The binder covers a patch of β-strands and loops on a YdhG-like domain-containing protein from Rhodobacterales, a surface that mixes aromatic side chains with lysines, arginine and serines. It reaches this patch with two helices joined by an acidic loop.

Target sequence: MSDAKTVETDADPRAFVEGVSPSVRAADGLVLLDKFQEWTGWPPRMWGDSIVGFGKYEYNYASGRSGVWPRTGFSPRKANLSIYLMPGVKKYANQLAALGPHKHSVSCLYVTRLARIDLDVLGSIVRASLADMDTIYGPQR

Starting binder: HLSEEEKRELIRIFIRMIREMLREMLDVLEDEEDDEEDDDDDEDDEEETIRVFLIDFPINMRVFIDQFYRLIEENQ

Computed backbone of the complex, before any changes:
């Protein structure tokens, strides 16, 4: 098995999103591609084969090793959309209550269809997460 | 510094939190099979599910460890 570390690449995020299946996932992914760029103010970048990320921060393991990761992002999957909220999803529990159907685990928020959720609420969560990332890691600039 | 019993209790808490994270991730993966617009091969679905898990698990683990250390600091 190759190194499991996910790294930023020069692959085209729009081409990736257009190519996912089923077609409803690709359609939702294209909406998120535009919305995340609007919400974050950053261009999309591919991370590994399947993650569309926005911004970047450095993290450190207790061992002293470090790596880089996007500040937020999403991945259109076969059955759902993964949304990455790096301060931890449960921090936004009040806003999540208004989002619509979802599941989550630690930093990952999962929704099946954008039509079933309130995109303005999602945008507020993403913006709140970026403010928290600024507090934890400093501004992107 | 911590007593031996305090160390054991922290390990128990850590294990419980990991079990909860894993249960949450498994619950997400089980729902993926309900997409009405599926035109899929079961072998491809299982491989995709494993690949997705391998991507998200390290991300969750990194954030989880940060949360656990913060819990320790707040309770010392």
């Amino acid at each position: 098995m190759s190194d499991a570390k996910t790294v930023e690449t020069d692959a085209d995020p729009r081409a990736f999103v257009e190519g996912v299946s089923p077609s409803v996932r690709a359609a939702d992914g294209l909406v998120l591609l535009d919305k995340f760029q609007e919400w974050t103010g950053w261009p999309p970048r591919m991370w590994g084969d399947s993650i569309v990320g926005f911004g970047k921060y450095e993290y450190n393991y207790a061992s002293g090793r470090s790596g880089v990761w996007p500040r937020t992002g999403f991945s259109p999957r076969k059955a759902n959309l993964s949304i990455y909220l790096m301060p931890g999803v449960k921090k936004y529990a009040n806003q999540l209550a208004a989002l619509g159907p979802h599941k989550h685990s630690v930093s990952c928020l999962y929704v099946t269809r954008l039509a079933r959720i309130d995109l303005d609420v999602l945008g507020s969560i993403v913006r709140a997460s970026l403010a928290d990332m600024d507090t934890i890691y400093g501004p992107q600039r | 510094h911590l007593s031996e019993e305090e160390k054991r209790e922290l390990i128990r808490i850590f294990i419980r939190m990991i079990r909860e994270m894993l249960r949450e991730m498994l619950d997400v993966l089980e729902d993926e099979e309900d997409d009405e617009e599926d035109d899929d091969d079961d072998e491809d679905d299982e491989e995709e599910t494993i690949r997705v898990f391998l991507i998200d698990f390290p991300i969750n683990m990194r954030v989880f460890i940060d949360q656990f250390y913060r819990l320790i600091e707040e309770n010392q």

All structures and binding effects here come from computation, and only experiments could confirm them. Each variant is compared with the working design, the best so far. Swapped residues always belong to the binder, and the partners they touch belong to the target.

What does I59T/V63R do on the second helix, where Ile59 rests against Trp69, Tyr84 and Met86, and Val63 against Val106 and Ser107? The variant is predicted to bind far more weakly. No reliable pose emerges, but polar side chains probably suit these largely nonpolar contacts poorly.

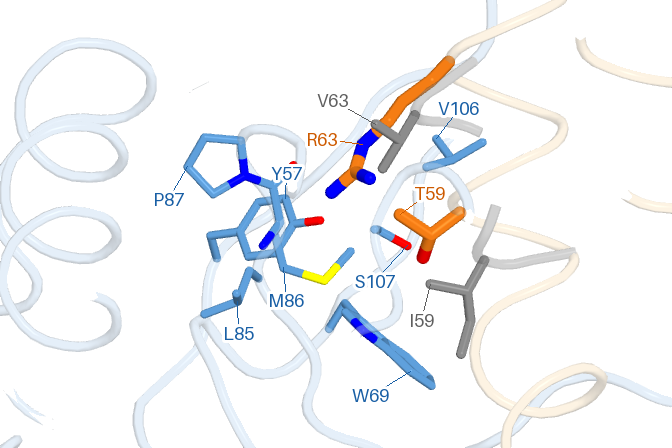
I59T/V63R near target Trp69, Met86 and Val106, with old side chains gray, new ones orange and target residues blue. Here and below, any dashes link polar atoms that lie close in one sampled model; the description keeps to bonds found in a majority of the models.

How about E37L/V52F, given that Glu37 in the loop has no lasting partner and Val52 touches Arg77? The ranking is about the same. Leu37 meets Pro22 and Ala79, and Phe52 turns to Tyr110. Contacts lost elsewhere may offset these, and the working design stays.

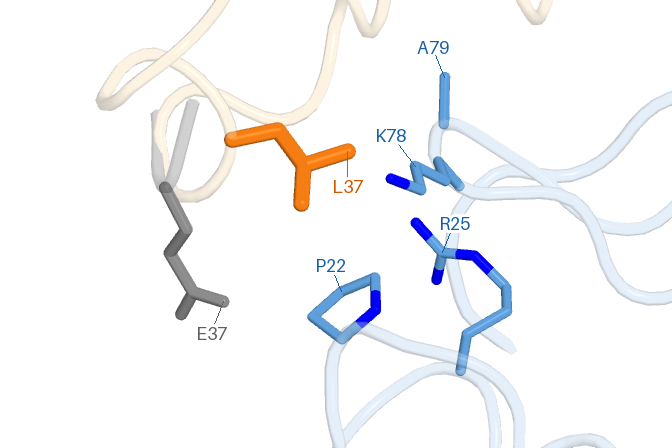
E37L beside target Pro22 and Ala79.

What follows from D45E/L54F, when Asp45 forms a salt bridge with Lys78 and Leu54 only grazes Met1? A large predicted loss follows. The binder cannot be placed with confidence, so whether the longer acid or the bulkier ring is responsible remains open.

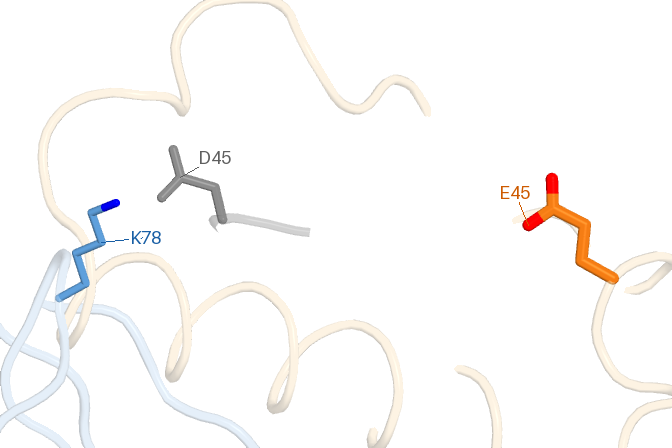
D45E beside target Lys78.

On the first helix, Met21 lies against Val106 and makes a backbone hydrogen bond to Ser105, while Glu32 has no regular partner. How does M21Y/E32D fare? It is a poorer predicted binder. Its pose is uncertain, though a rigid ring may fit less well than flexible methionine.

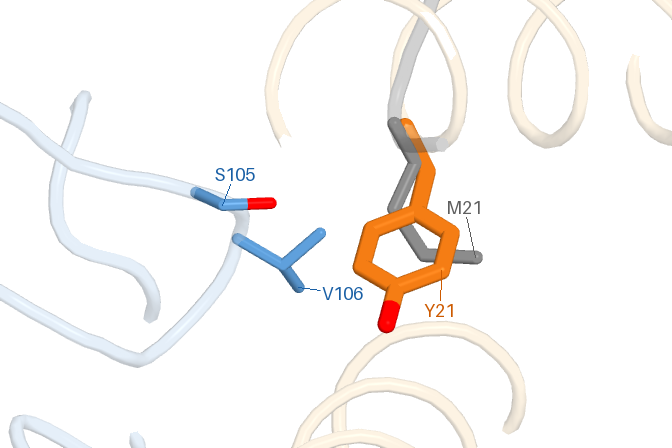
M21Y beside target Ser105 and Val106.

And E24F/E32M, which changes Glu32 along with Glu24, the partner of Lys90 in a salt bridge and Ser105 in a hydrogen bond? This variant ranks lower, with no dependable pose. Phenylalanine can make neither polar interaction, which is a plausible cause.

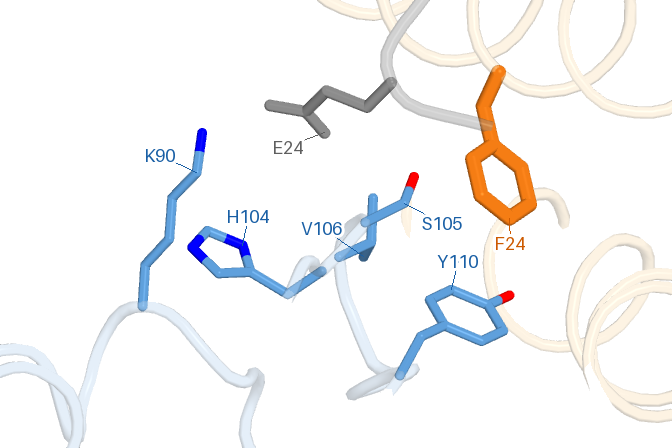
E24F near target Lys90 and Ser105.

What of M21L/D56Y? Met21 contacts Ser105 and Val106, while Asp56 pairs with Arg77, hydrogen-bonds to Tyr84 and Tyr110, and touches Cys108. The swaps are expected to reduce affinity sharply. The pose is unresolved, but a large neutral ring seems a poor substitute for the small acid organizing that network.

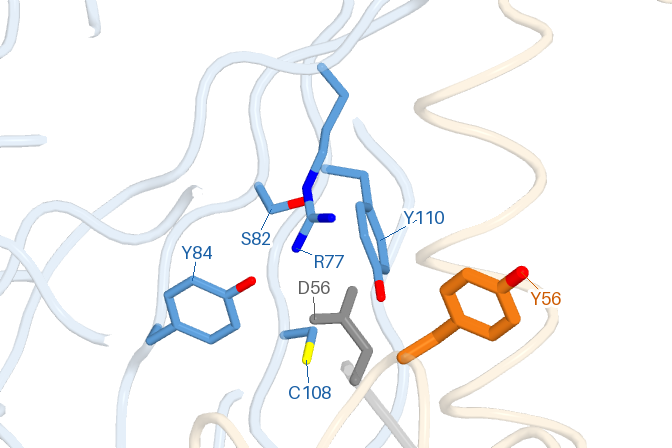
D56Y among target Arg77, Tyr84 and Tyr110.

Val28 sits against Lys103 and Tyr110, and Val63 against Val106 and Ser107. What happens with V28S/V63I? Binding is predicted to weaken, and no trustworthy pose results. Serine offers less nonpolar surface, and isoleucine may crowd its neighbors, so either could contribute.

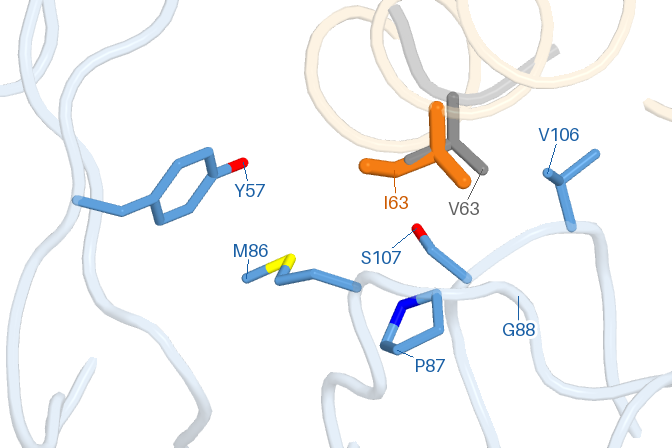
V63I near target Val106 and Ser107.

Where does E37V/N60R lead? Glu37 has no fixed contact, whereas Asn60 touches Val106 and hydrogen-bonds to both backbone and side chains of Ser105 and Ser107. The variant ranks far lower, without a settled pose. Since leucine was tolerated at position 37, suspicion falls on arginine, probably too long to reproduce those bonds.

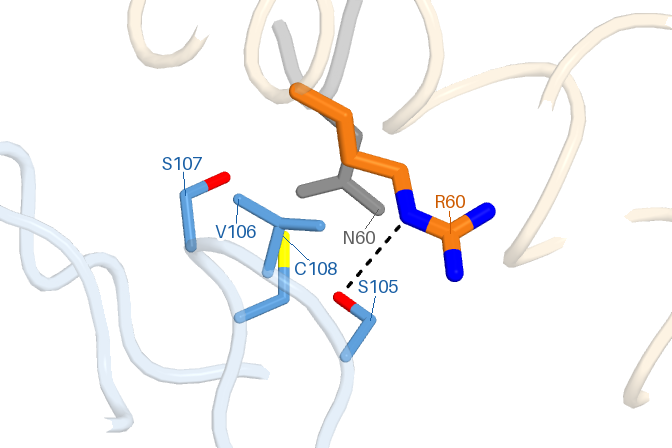
N60R beside target Ser105, Val106 and Ser107.

What does M25E/I59Y bring, with Met25 just brushing Ser105 and Ile59 nestled against Trp69, Tyr84 and Met86? It brings a large predicted loss and an uncertain pose. Taken with the threonine variant, this suggests position 59 needs a medium-sized nonpolar side chain, though neither swap was tried alone.

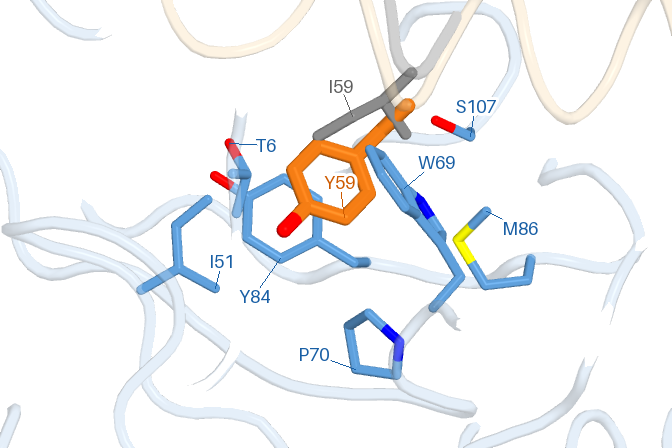
I59Y among target Trp69, Tyr84 and Met86.

Asp27 holds Lys103 through a salt bridge and a backbone hydrogen bond, while Asp40 has no consistent partner. What is the effect of D27S/D40G? Predicted binding hardly changes, and the working design stays. Ser27 keeps the backbone bond and Gly40 remains unengaged. The binder's Asp31 also pairs with Lys103, perhaps making the lost bridge dispensable.

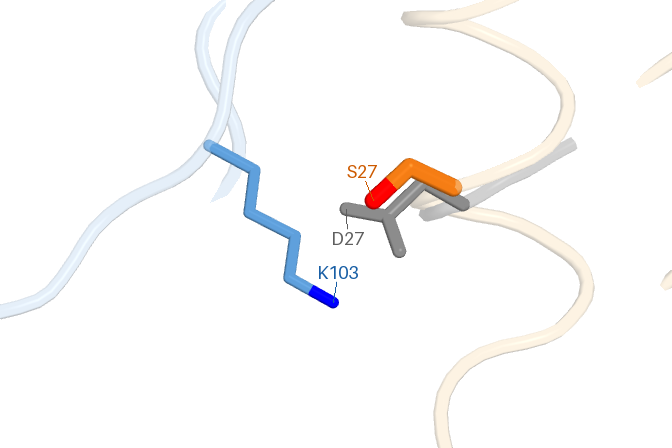
D27S beside target Lys103.

How does P58R/D66E compare, when Pro58 makes no sustained contact and Asp66 scarcely reaches Tyr137? It is predicted to bind more tightly and becomes the working design. The longer Glu66 hydrogen-bonds to Tyr137, and the binder's Glu32 gains a bond to Asn80. Arg58 finds no partner, but removing a proline may steady the second helix.

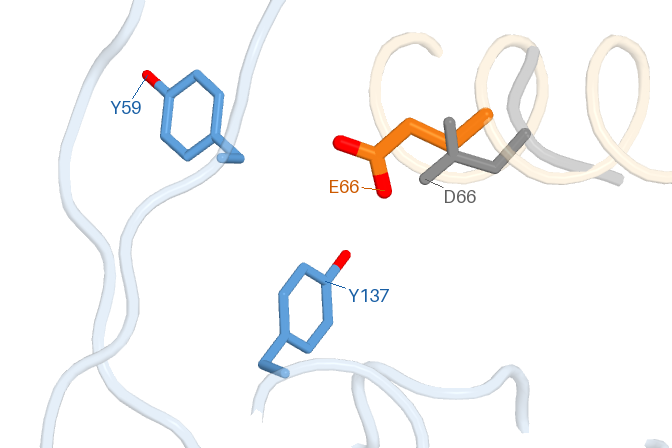
D66E near target Tyr59 and Tyr137.

What about E24L/R70A, where Glu24 engages Lys90 and Ser105, and Arg70 hydrogen-bonds to Tyr137? This is a much poorer predicted binder. Neither new side chain holds a contact, and the binder's Met21 and Asn60 each lose a backbone bond with Ser105. Glu24 may help secure that whole region, although the lost Arg70 bond could also matter.

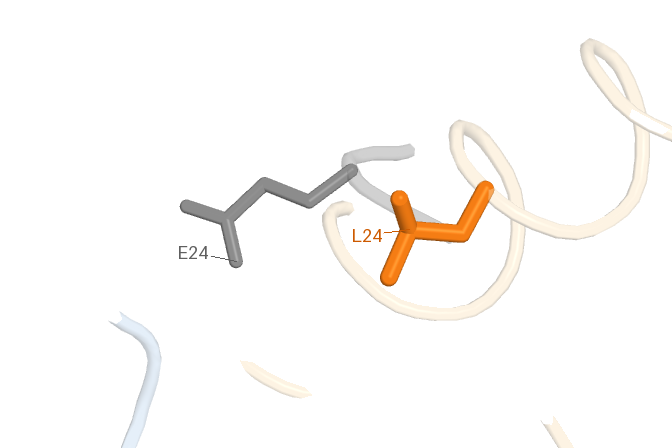
E24L, with no target residue close enough to be drawn.

Phe64 only skims Val106, and Gln67 hydrogen-bonds to the backbone of Pro87. What comes of F64I/Q67N? The pair is expected to enhance affinity and is carried forward. Ile64 settles against Val106, Asn67 gives up the Pro87 bond, and the binder's Glu48 gains one to the backbone of Lys78. A closer fit around Val106 may outweigh the loss.

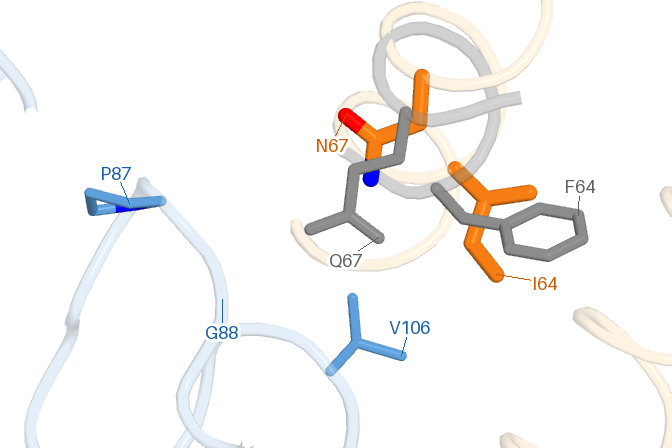
F64I/Q67N near target Pro87 and Val106.

How does L54R/R62H do, with Leu54 now free of steady contacts and Arg62 lying against Tyr59, Tyr61 and Trp69? It ranks about level and is not kept. Arg54 stays unengaged, while His62 hydrogen-bonds to Tyr57 and Tyr61 and still touches Tyr59 and Trp69. Either flat, polar group seems to suit this aromatic cluster.

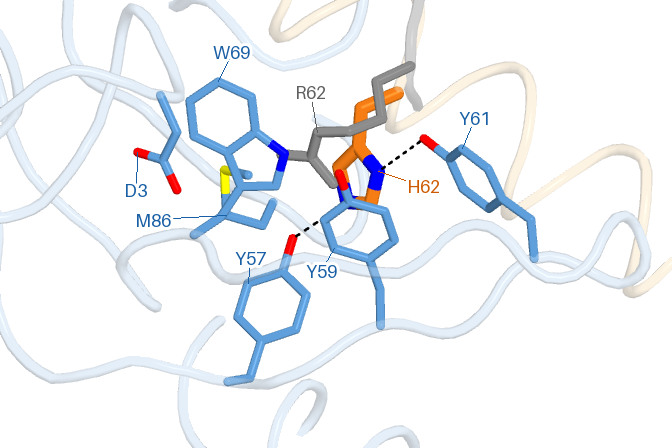
R62H among target Tyr57, Tyr59, Tyr61 and Trp69.

Met17 has no stable partner, and Glu24 still engages Lys90 and Ser105. What does M17E/E24Q change? Predicted affinity stays much the same, as does the working design. Gln24 keeps the Ser105 hydrogen bond and touches His104, while Glu17 takes over Lys90 from the binder's Glu20 and Glu24. Position 24 may therefore need hydrogen bonding more than charge, provided another acid serves the lysine.

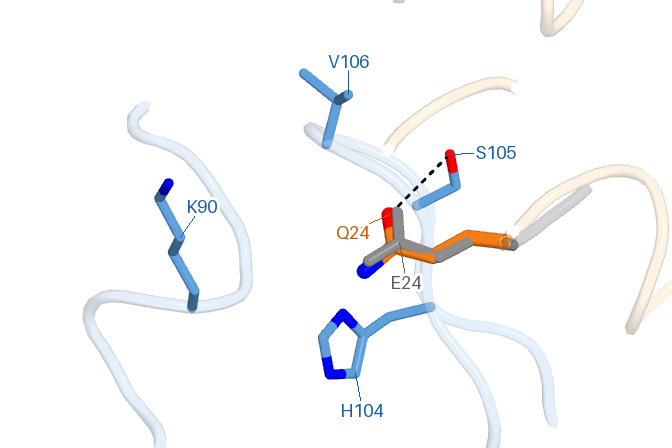
E24Q near target Lys90, His104 and Ser105.

And V52D/R62H, which alters the valine against Arg77 and the arginine in the aromatic cluster? There is no clear predicted gain or loss, so it is set aside. Asp52 forms a salt bridge with Arg77, and His62 again bonds to Tyr57 and Tyr61. The new bridge may add little because the binder's Asp56 already pairs with that arginine.

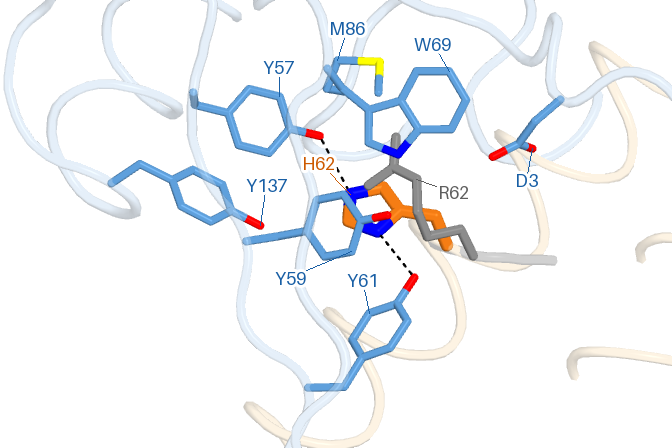
R62H near target Tyr57, Tyr61 and Trp69.

What happens under M21E/E36L, with Met21 against Ser105 and Val106, and Glu36 lacking a regular contact? The variant is predicted to bind much more weakly. Leu36 finds no partner. Glu21 hydrogen-bonds to the backbone of Val106, but the binder's Glu24 loses Ser105 and its Glu20 loses Lys90. An extra charge here may disturb its neighbors.

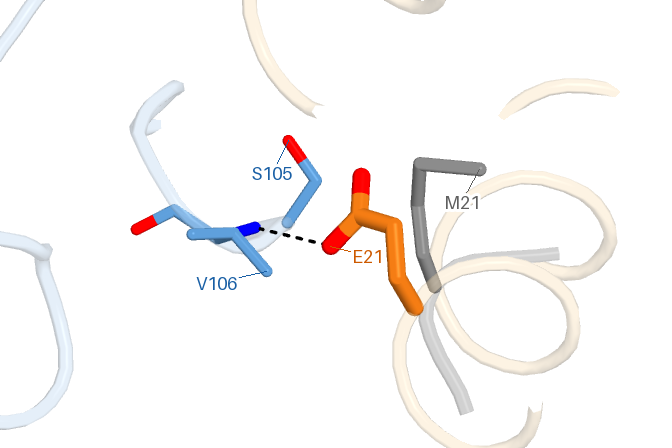
M21E beside target Ser105 and Val106.

The best design overall carries P58R/F64I/D66E/Q67N. It is a far better predicted binder than the start, with a confidently modelled interface.

Final binder: HLSEEEKRELIRIFIRMIREMLREMLDVLEDEEDDEEDDDDDEDDEEETIRVFLIDFRINMRVIIENFYRLIEENQ

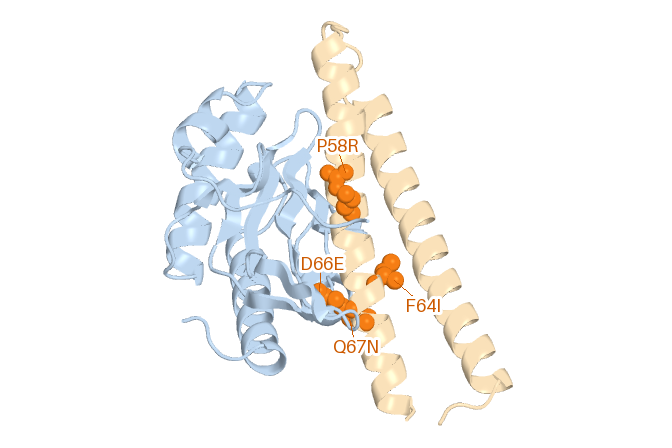
The final complex, with the target pale blue, the binder pale orange and the changed side chains as orange spheres.

What, then, does this target want? With the caution that every swap came paired, the predictions favor a close fit around its Ser105, Val106 and Ser107. On the binder, that means a short amide at 60, glutamate or glutamine at 24, and nonpolar Met21, Val63 and Ile64. They also favor keeping the binder's Asp56 in the network of Arg77, Tyr84 and Tyr110, its Ile59 against Trp69 and Tyr84, and its Val28 against Lys103 and Tyr110.

Around this core, the predictions favor binder acids facing the target's Lys78, Lys90 and Lys103, and a glutamate at 66 that reaches Tyr137. Binder position 62 accepts arginine or histidine, while 27 and 52 show some tolerance. The changes to avoid are bulky replacements at 21, 56, 59 and 60, nonpolar ones at 24, and new charges at 21 or 63. Added contacts alone do not ensure a predicted gain.